# Nanobody mutations at the surface of LivF

A phenylalanine on a loop marks this site on LivF, the ATP-binding protein of a high-affinity branched-chain amino acid transporter. The binder is a nanobody. Nothing here was measured: structures and binding effects alike are computational predictions.

Target sequence: MSQIALNLKDVTSGYKASVVLRKLSFSVANGEAVALLGKNGMGKTTLLKTIMGYLPKQSGAVYVHGQDMTRLPPHRIARAGIAYAPQEHALFQDLSIRDNLRLGLANVSVFDERFAEIEPIFPVFATRLRQYAGTLSGGEQKMLLVARALMMRPSIILLDEITEGLQPSVIDRLAEALLWERSRHGTTLLLIEQNVPFALKVADRYAVLKQGEIIDEGDAKEQAAAESIYEHLRV

Starting nanobody: EVQLVESGGGLVQPGRSLTLSCAASGSSFYALLEGWYRQAPGKQRELVAAINDISTIDADSVKGRFTISRDNAKNSIYLQMNSLRPEDTALYYCARYEYGPDSRTYWGQGTQVTVSS

Here is the predicted structure of the unmutated complex.
């Protein structure tokens, strides 16, 4: 028996007069990892911002764990157990690694316990907690962003092109972290990506977004998944 | 365009309390992070306190004395400053990181706090 963690019903969203998502219907089951692929400008980031309440829904509905959250502000949606890792402007450069991680916690007294759990996944931070996030490499900043999301113990993680511009070894570390989170906590993932190998490694299922609509879906583990996705991205 | 207006600064005696307010107007999106910074003459601007949807932090220099809070209905943040000391004398700024199609950081023009007898 599966329960739906995230359900979008006929969602239209965009920027004032511009429509980006067009009556989009889409769901993610509890514990499922879904990769949403598409070229830049096809609505991927807009989808995540719409789910989080950072963009208003012009029409349609969004349900999180069966609760209608369509009109709730972002802080209420986040408190439903959703961690969001945006593509840009995600870390506070003039705050320490410790303080960036603390911003993922409602109760700071659990910091040491939570950090001890994720430290083996991201050992690079173990002795550097007082270092400012702005002094980290781009890859280290992406690792910190994911670490902050894991610190939250969320039921759902939304990830916005976290592999862009990163070296393969860092991308592998991020994949390992997400697979660990799924195995350890059964966490639901929605990843928007252009890196097809990374997306298929982490996800159970893929969907392709084009001009605000889902135009293909499939099993991420099927042999032809990558070829099918690349065919859509070619055009 | 978002504009931030600080108020509540002034001259106070050491040991007393003061509350700063920062009201945002023209906002079209929710803030991802909001905070208070201060800059004393001849010193670098420093973070005093920050707040997001989940938690708050405060700087070591004001630990236990200053508290940030937020009122989403009034689109405002506050800084409660207790047990004020002369070294808290500074121009206090609020800052807002707003997430939207043109994500950007907004700064207020500041409100002066002077702690002296």
């Amino acid at each position: 028996m599966s329960q739906i963690a995230l359900n979008l019903k006929d969602v239209t969203s965009g920027y004032k007069a511009s429509v980006v998502l067009r009556k989009l219907s889409f769901s993610v089951a509890n514990g499922e990892a879904v990769a949403l692929l598409g070229k830049n400008g096809m609505g991927k980031t807009t989808l995540l911002k719409t789910i989080m309440g950072y963009l208003p829904k012009q029409s349609g509905a969004v349900y999180v764990h069966g609760q209608d959250m369509t009109r709730l502000p972002p802080h209420r949606i986040a408190r439903a157990g959703i961690a969001y890792a945006p593509q840009e402007h995600a870390l506070f450069q003039d705050l320490s690694i410790r303080d960036n991680l603390r911003l993922g916690l409602a109760n700071v007294s659990v910091f040491d316990e939570r950090f001890a759990e994720i430290e083996p996944i991201f050992p690079v931070f173990a002795t550097r907690l007082r270092q400012y996030a702005g002094t980290l490499s781009g890859g280290e900043q992406k690792m910190l962003l994911v670490a902050r999301a894991l610190m939250m113990r969320p039921s759902i993680i939304l990830l916005d092109e976290i592999t862009e511009g990163l070296q393969p070894s860092v991308i592998d570390r991020l994949a390992e972290a997400l697979l660990w989170e799924r195995s350890r906590h059964g966490t639901t993932l929605l990843l928007i990506e252009q890196n097809v190998p990374f997306a298929l490694k982490v996800a159970d299922r893929y969907a392709v977004l084009k001009q605000g609509e889902i135009i293909d879906e499939g099993d991420a583990k099927e042999q032809a998944a990558a070829e099918s996705i690349y065919e859509h991205l070619r055009v | 365009e978002v504009q931030l207006v600080e108020s509540g600064g002034g001259l106070v005696q050491p040991g007393r309390s003061l509350t700063l307010s920062c009201a945002a107007s023209g906002s079209s999106f929710y803030a991802l992070l909001e905070g208070w910074y201060r800059q004393a003459p001849g010193k670098q601007r420093e973070l005093v306190a920050a707040i997001n949807d989940i938690s708050t932090i405060d700087a070591d220099s004001v630990k236990g004395r200053f508290t940030i809070s937020r009122d989403n209905a009034k689109n405002s943040i506050y800084l409660q400053m207790n047990s004020l000391r002369p070294e808290d004398t500074a121009l206090y700024y609020c800052a807002r990181y707003e997430y939207g199609p043109d994500s950007r950081t907004y700064w207020g023009q500041g409100t002066q706090v002077t702690v002296s007898s």

Each trial makes one mutation in the template, the best design so far. Numbering runs sequentially along each chain, not by an antibody scheme.

Trial 1. Q: Would you expect Y30V to loosen this binder's hold on the target? A: No, the predicted hold is about the same. In CDR1, Tyr30 rests against the target's Pro73 and Pro74. Valine keeps Pro74 and trades Pro73 for target Tyr54, while CDR2 gains two hydrogen bonds and two packing contacts lapse elsewhere. Gains and losses may cancel, and the template stays.

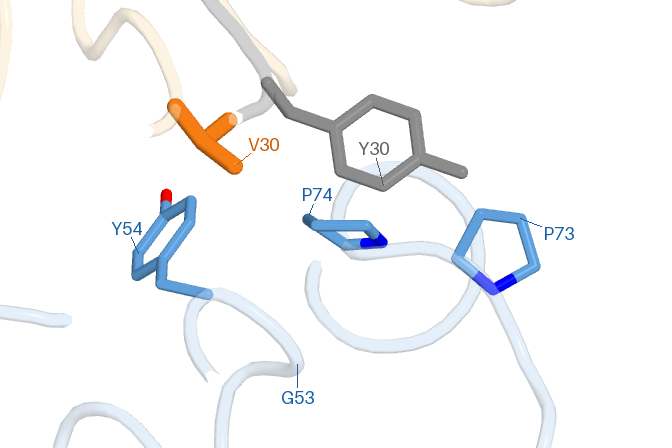
Y30V, with the old side chain gray, the new one orange, and target Tyr54, Pro73 and Pro74 blue. Each close-up shows one of several predicted models, with close polar atoms joined by dashes; the text counts only contacts that most of the models share.

Trial 2. Q: Does I57R do anything to binding at all? A: Yes, it is predicted to strengthen it. In CDR2, Ile57 lies against the target's helical Asp99 and Arg102. Arginine keeps both contacts, reaches target Leu103 and forms a salt bridge with Asp99. That pairing may outweigh repulsion from Arg102, though the whole pose also shifts. I57R enters the template.

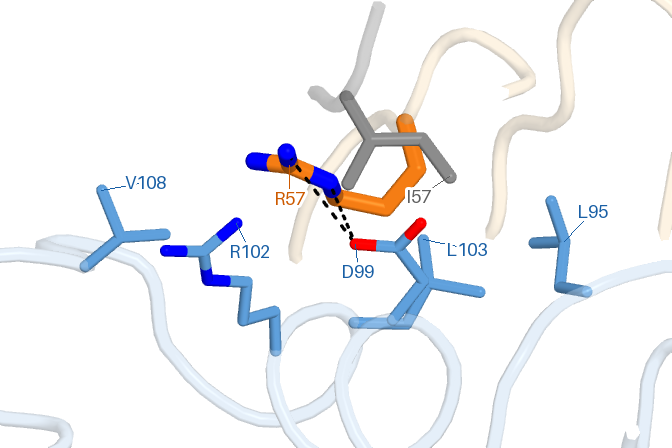
I57R beside target Asp99, Arg102 and Leu103.

Trial 3. Q: True or false: relative to the template, I54V would favor binding. A: False; it is predicted to disfavor binding strongly. Ile54 in CDR2 nestles among target Ala78, Gly104, Leu105, Ala106 and Met152. The shorter valine misses Ala78 and Met152, and binder positions 53 and 54 both lose backbone hydrogen bonds to target Arg79. The cost may lie more in those bonds than in the missing carbon.

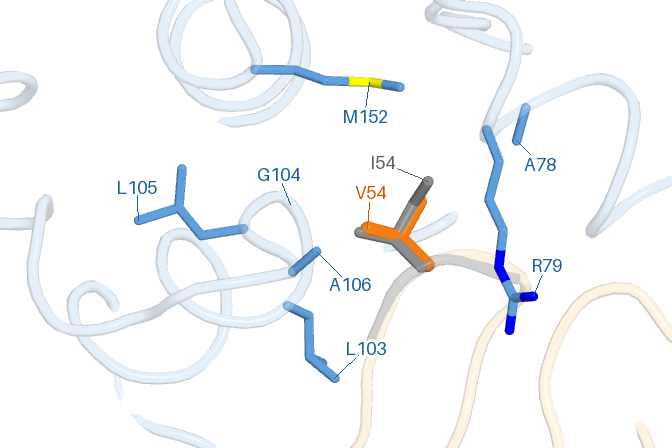
I54V among target Ala78, Arg79, Gly104 and Met152.

Trial 4. Q: Would you expect Y30S to loosen the hold? A: Yes, the modelled hold loosens greatly. In this template Tyr30 touches target Tyr54, Pro73 and Pro74, and serine loses Pro73. Valine lost that contact harmlessly in the earlier template, so the likelier problem is a small, polar side chain facing nonpolar rings.

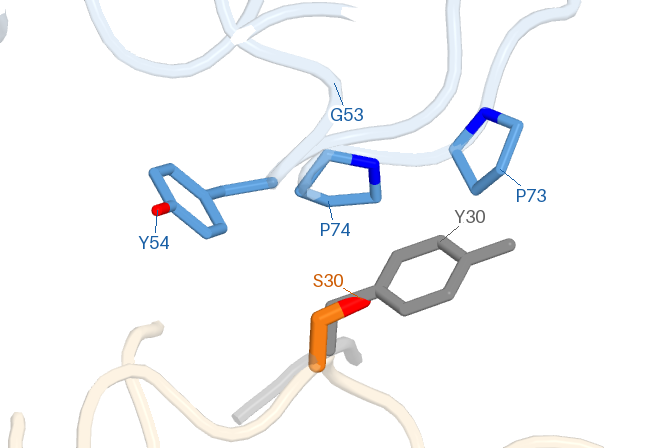
Y30S beside target Tyr54, Pro73 and Pro74.

Trial 5. Q: Does E34M do anything to binding? A: Yes, it sharply weakens predicted binding. Both glutamate and methionine at this CDR1 position only graze target Phe92, so the local contacts do not explain the result. Elsewhere the binder gains a salt bridge but sheds contacts with target Pro73, Pro74 and His75, suggesting an indirect effect.

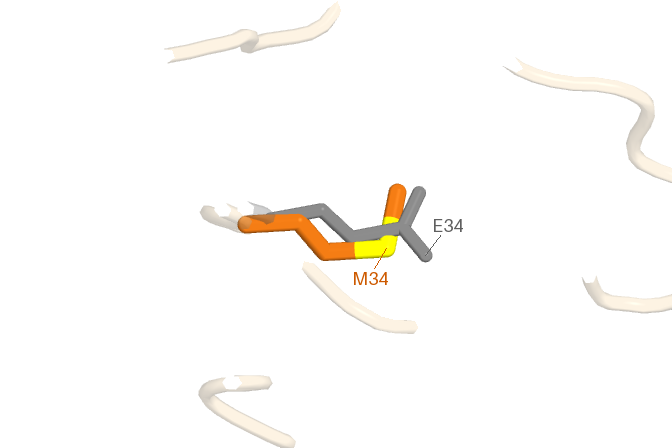
E34M, with no target residue near enough to draw.

Trial 6. Q: True or false: Y99F would favor binding. A: False; computed binding is essentially unaffected. Tyr99 in CDR3 contacts target Lys49, Tyr54, Tyr84 and Pro86, hydrogen-bonding to Tyr84. Phenylalanine gives up that bond and Pro86, which suggests the ring matters more than its hydroxyl. The template keeps tyrosine.

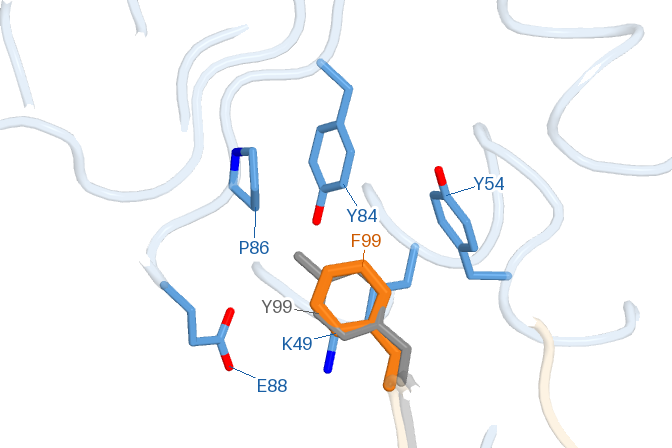
Y99F among target Lys49, Tyr54, Tyr84 and Pro86.

Trial 7. Q: Would you expect D53H to loosen the hold? A: Yes, the predicted hold is far looser. Asp53 in CDR2 hydrogen-bonds to target Tyr54, leans on Pro74 and His75, and has a backbone hydrogen bond to Arg79. Histidine retains only His75, and the binder's Ile54 loses contacts too. Despite gains in CDR3, the bulkier ring seems a poor substitute for a compact hydrogen-bond acceptor.

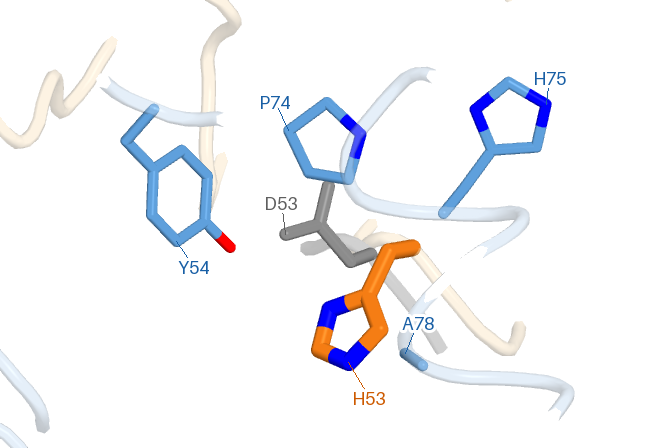
D53H near target Tyr54, Pro74 and His75.

Trial 8. Q: Does D53E affect binding at all? A: Yes, it is expected to weaken it. Glutamate preserves the charge and still meets target Pro74 and His75, but loses the bonds to Tyr54 and Arg79. It also takes over the contact with target Ala78 from the binder's Ile54. Length apparently matters here, and charge alone is not enough.

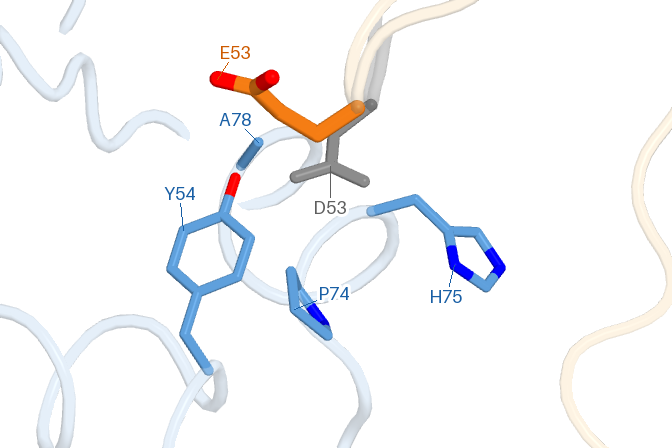
D53E near target Tyr54, His75 and Ala78.

Trial 9. Q: True or false: I54D would favor binding. A: False; it is predicted to disfavor binding severely. The variant cannot be placed reliably on the target, so its contacts are unknown. Isoleucine occupies a largely nonpolar pocket including target Ala78 and Met152, where burying a charge would probably be costly.

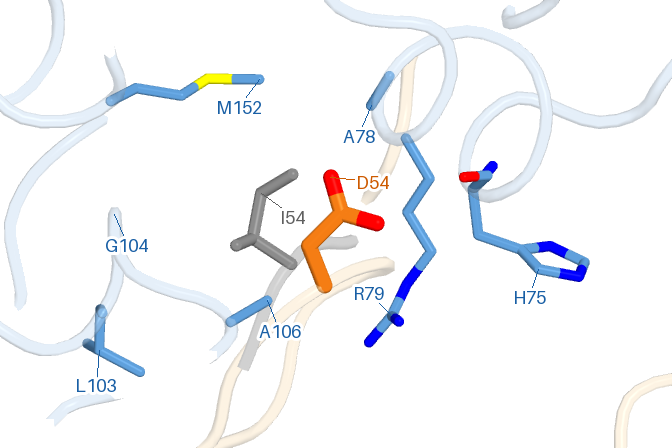
I54D laid onto the template's pose, near target Ala78, Ala106 and Met152.

Trial 10. Q: Would you expect A50Y to loosen the hold? A: Yes, the computed hold loosens drastically. Ala50 in CDR2 sits against target Phe92, whereas the tyrosine variant yields no trustworthy binding arrangement. A spot where a methyl group already reaches the target plausibly has no room for a ring.

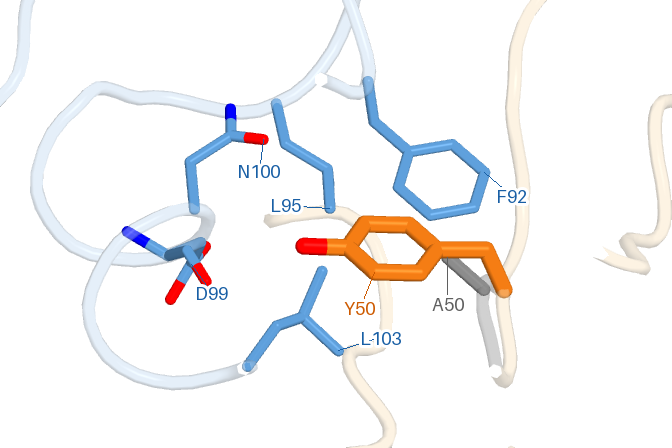
A50Y laid onto the template's pose, near target Phe92, Leu95 and Leu103.

Trial 11. Q: Does S103T do anything to binding? A: Yes, it weakens modelled binding. Ser103 in CDR3 only brushes target Lys49, while threonine settles against target His89. Added packing would ordinarily help, so the contacts leave this loss unexplained.

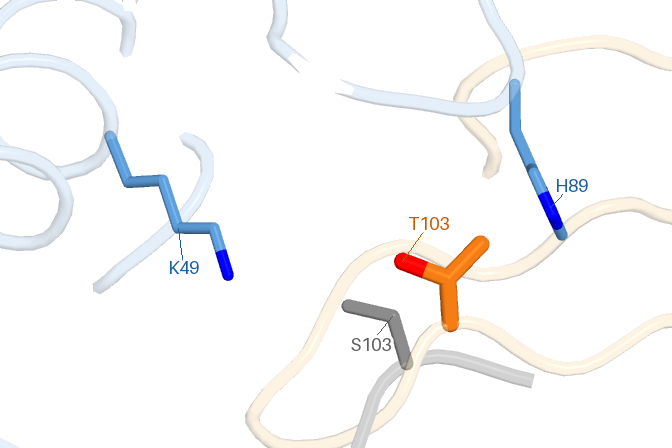
S103T beside target Lys49 and His89.

Trial 12. Q: True or false: R57E would favor binding. A: False; predicted binding is far weaker. The binder's Arg57 pairs with target Asp99, and with glutamate no dependable complex emerges. Reversing the charge presumably sets two acids against each other, a penalty that nearby target Arg102 does not seem to offset.

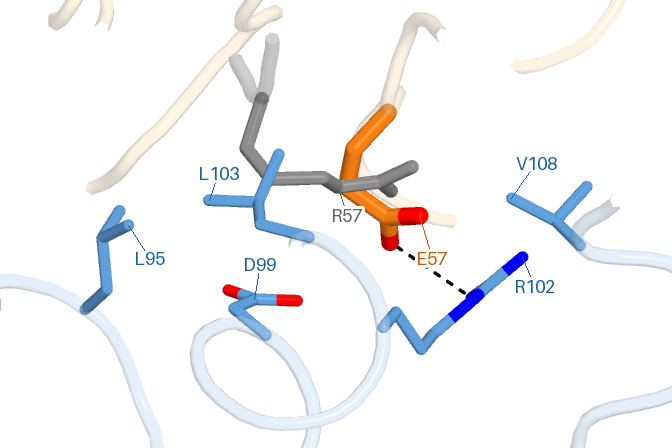
R57E beside target Asp99, Arg102 and Leu103.

Trial 13. Q: Would you expect S103D to loosen the hold? A: No, it is predicted to tighten it. Where serine scarcely reaches target Lys49, aspartate forms a salt bridge with it, and the binder's Tyr97 gains contact with target His89. Charge pairing, which threonine cannot offer, is the likely benefit. S103D joins I57R in the template.

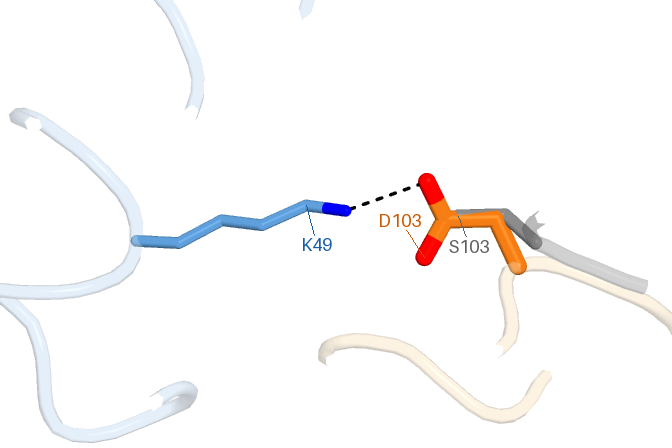
S103D beside target Lys49.

Trial 14. Q: Does L33I change binding at all? A: Yes, it strengthens computed binding. Leu33 in CDR1 touches target Ala90 and Phe92. Isoleucine keeps only Phe92, but the binder's neighbouring Leu32 gains target Tyr84. Branching closer to the backbone may seat the loop more favorably. L33I is carried forward.

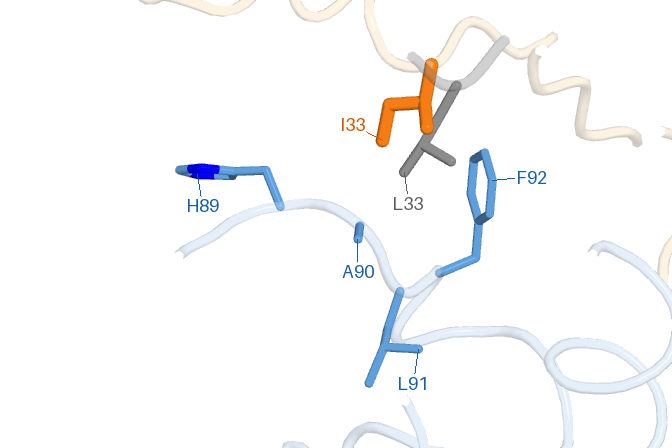
L33I near target Ala90 and Phe92.

Trial 15. Q: True or false: T56S would favor binding. A: False; binding is predicted to stay about the same. Either residue at this CDR2 position makes only glancing contact with target Leu103, so threonine's methyl group appears to add little. The template is unchanged.

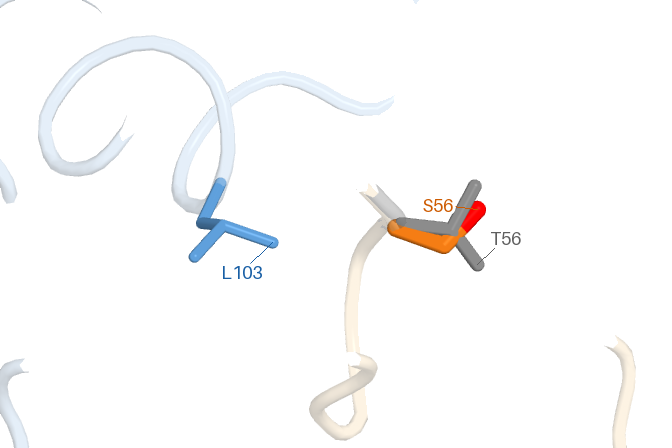
T56S beside target Leu103.

Trial 16. Q: Would you expect I54V to loosen the current template's hold? A: No, the modelled hold is about unchanged. Valine again loses target Ala78 and Met152 while keeping Gly104, Leu105 and Ala106. Unlike in trial 3, Ile54 has no backbone hydrogen bond to target Arg79 to forfeit, which may explain the difference. The template keeps isoleucine.

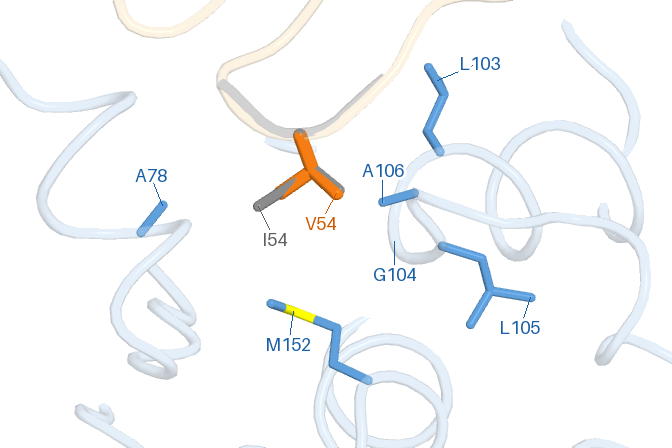
I54V among target Ala78, Gly104, Ala106 and Met152.

The best design carries L33I, I57R and S103D. Its interface is modelled with confidence, and it is predicted to bind far better than the starting nanobody.

Final sequence: EVQLVESGGGLVQPGRSLTLSCAASGSSFYALIEGWYRQAPGKQRELVAAINDISTRDADSVKGRFTISRDNAKNSIYLQMNSLRPEDTALYYCARYEYGPDDRTYWGQGTQVTVSS

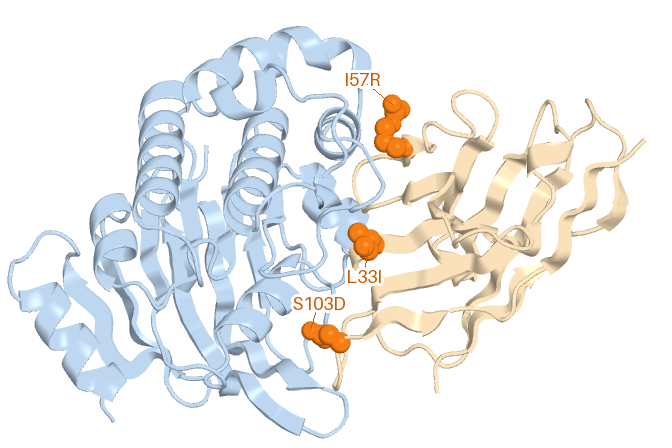
The final complex, with the target pale blue, the binder pale orange and the mutated side chains as orange spheres.

Against LivF, the predictions favor nonpolar packing supported by matched charges. On the binder, that means a hydrophobic residue at 30 against the target's prolines, isoleucine at 33 and a small alanine at 50 against target Phe92, isoleucine at 54, and an aromatic ring at 99. They also favor aspartate at 53 for target Tyr54, aspartate at 103 for target Lys49, and arginine at 57 beside target Asp99, although that last pair forms no salt bridge in the final model.

The predictions argue against serine at binder position 30, methionine at 34, tyrosine at 50, larger residues at 53, acids at 54 or 57, and threonine at 103. Valine at 54 is tolerated in one template and costly in another, so isoleucine is the safer choice.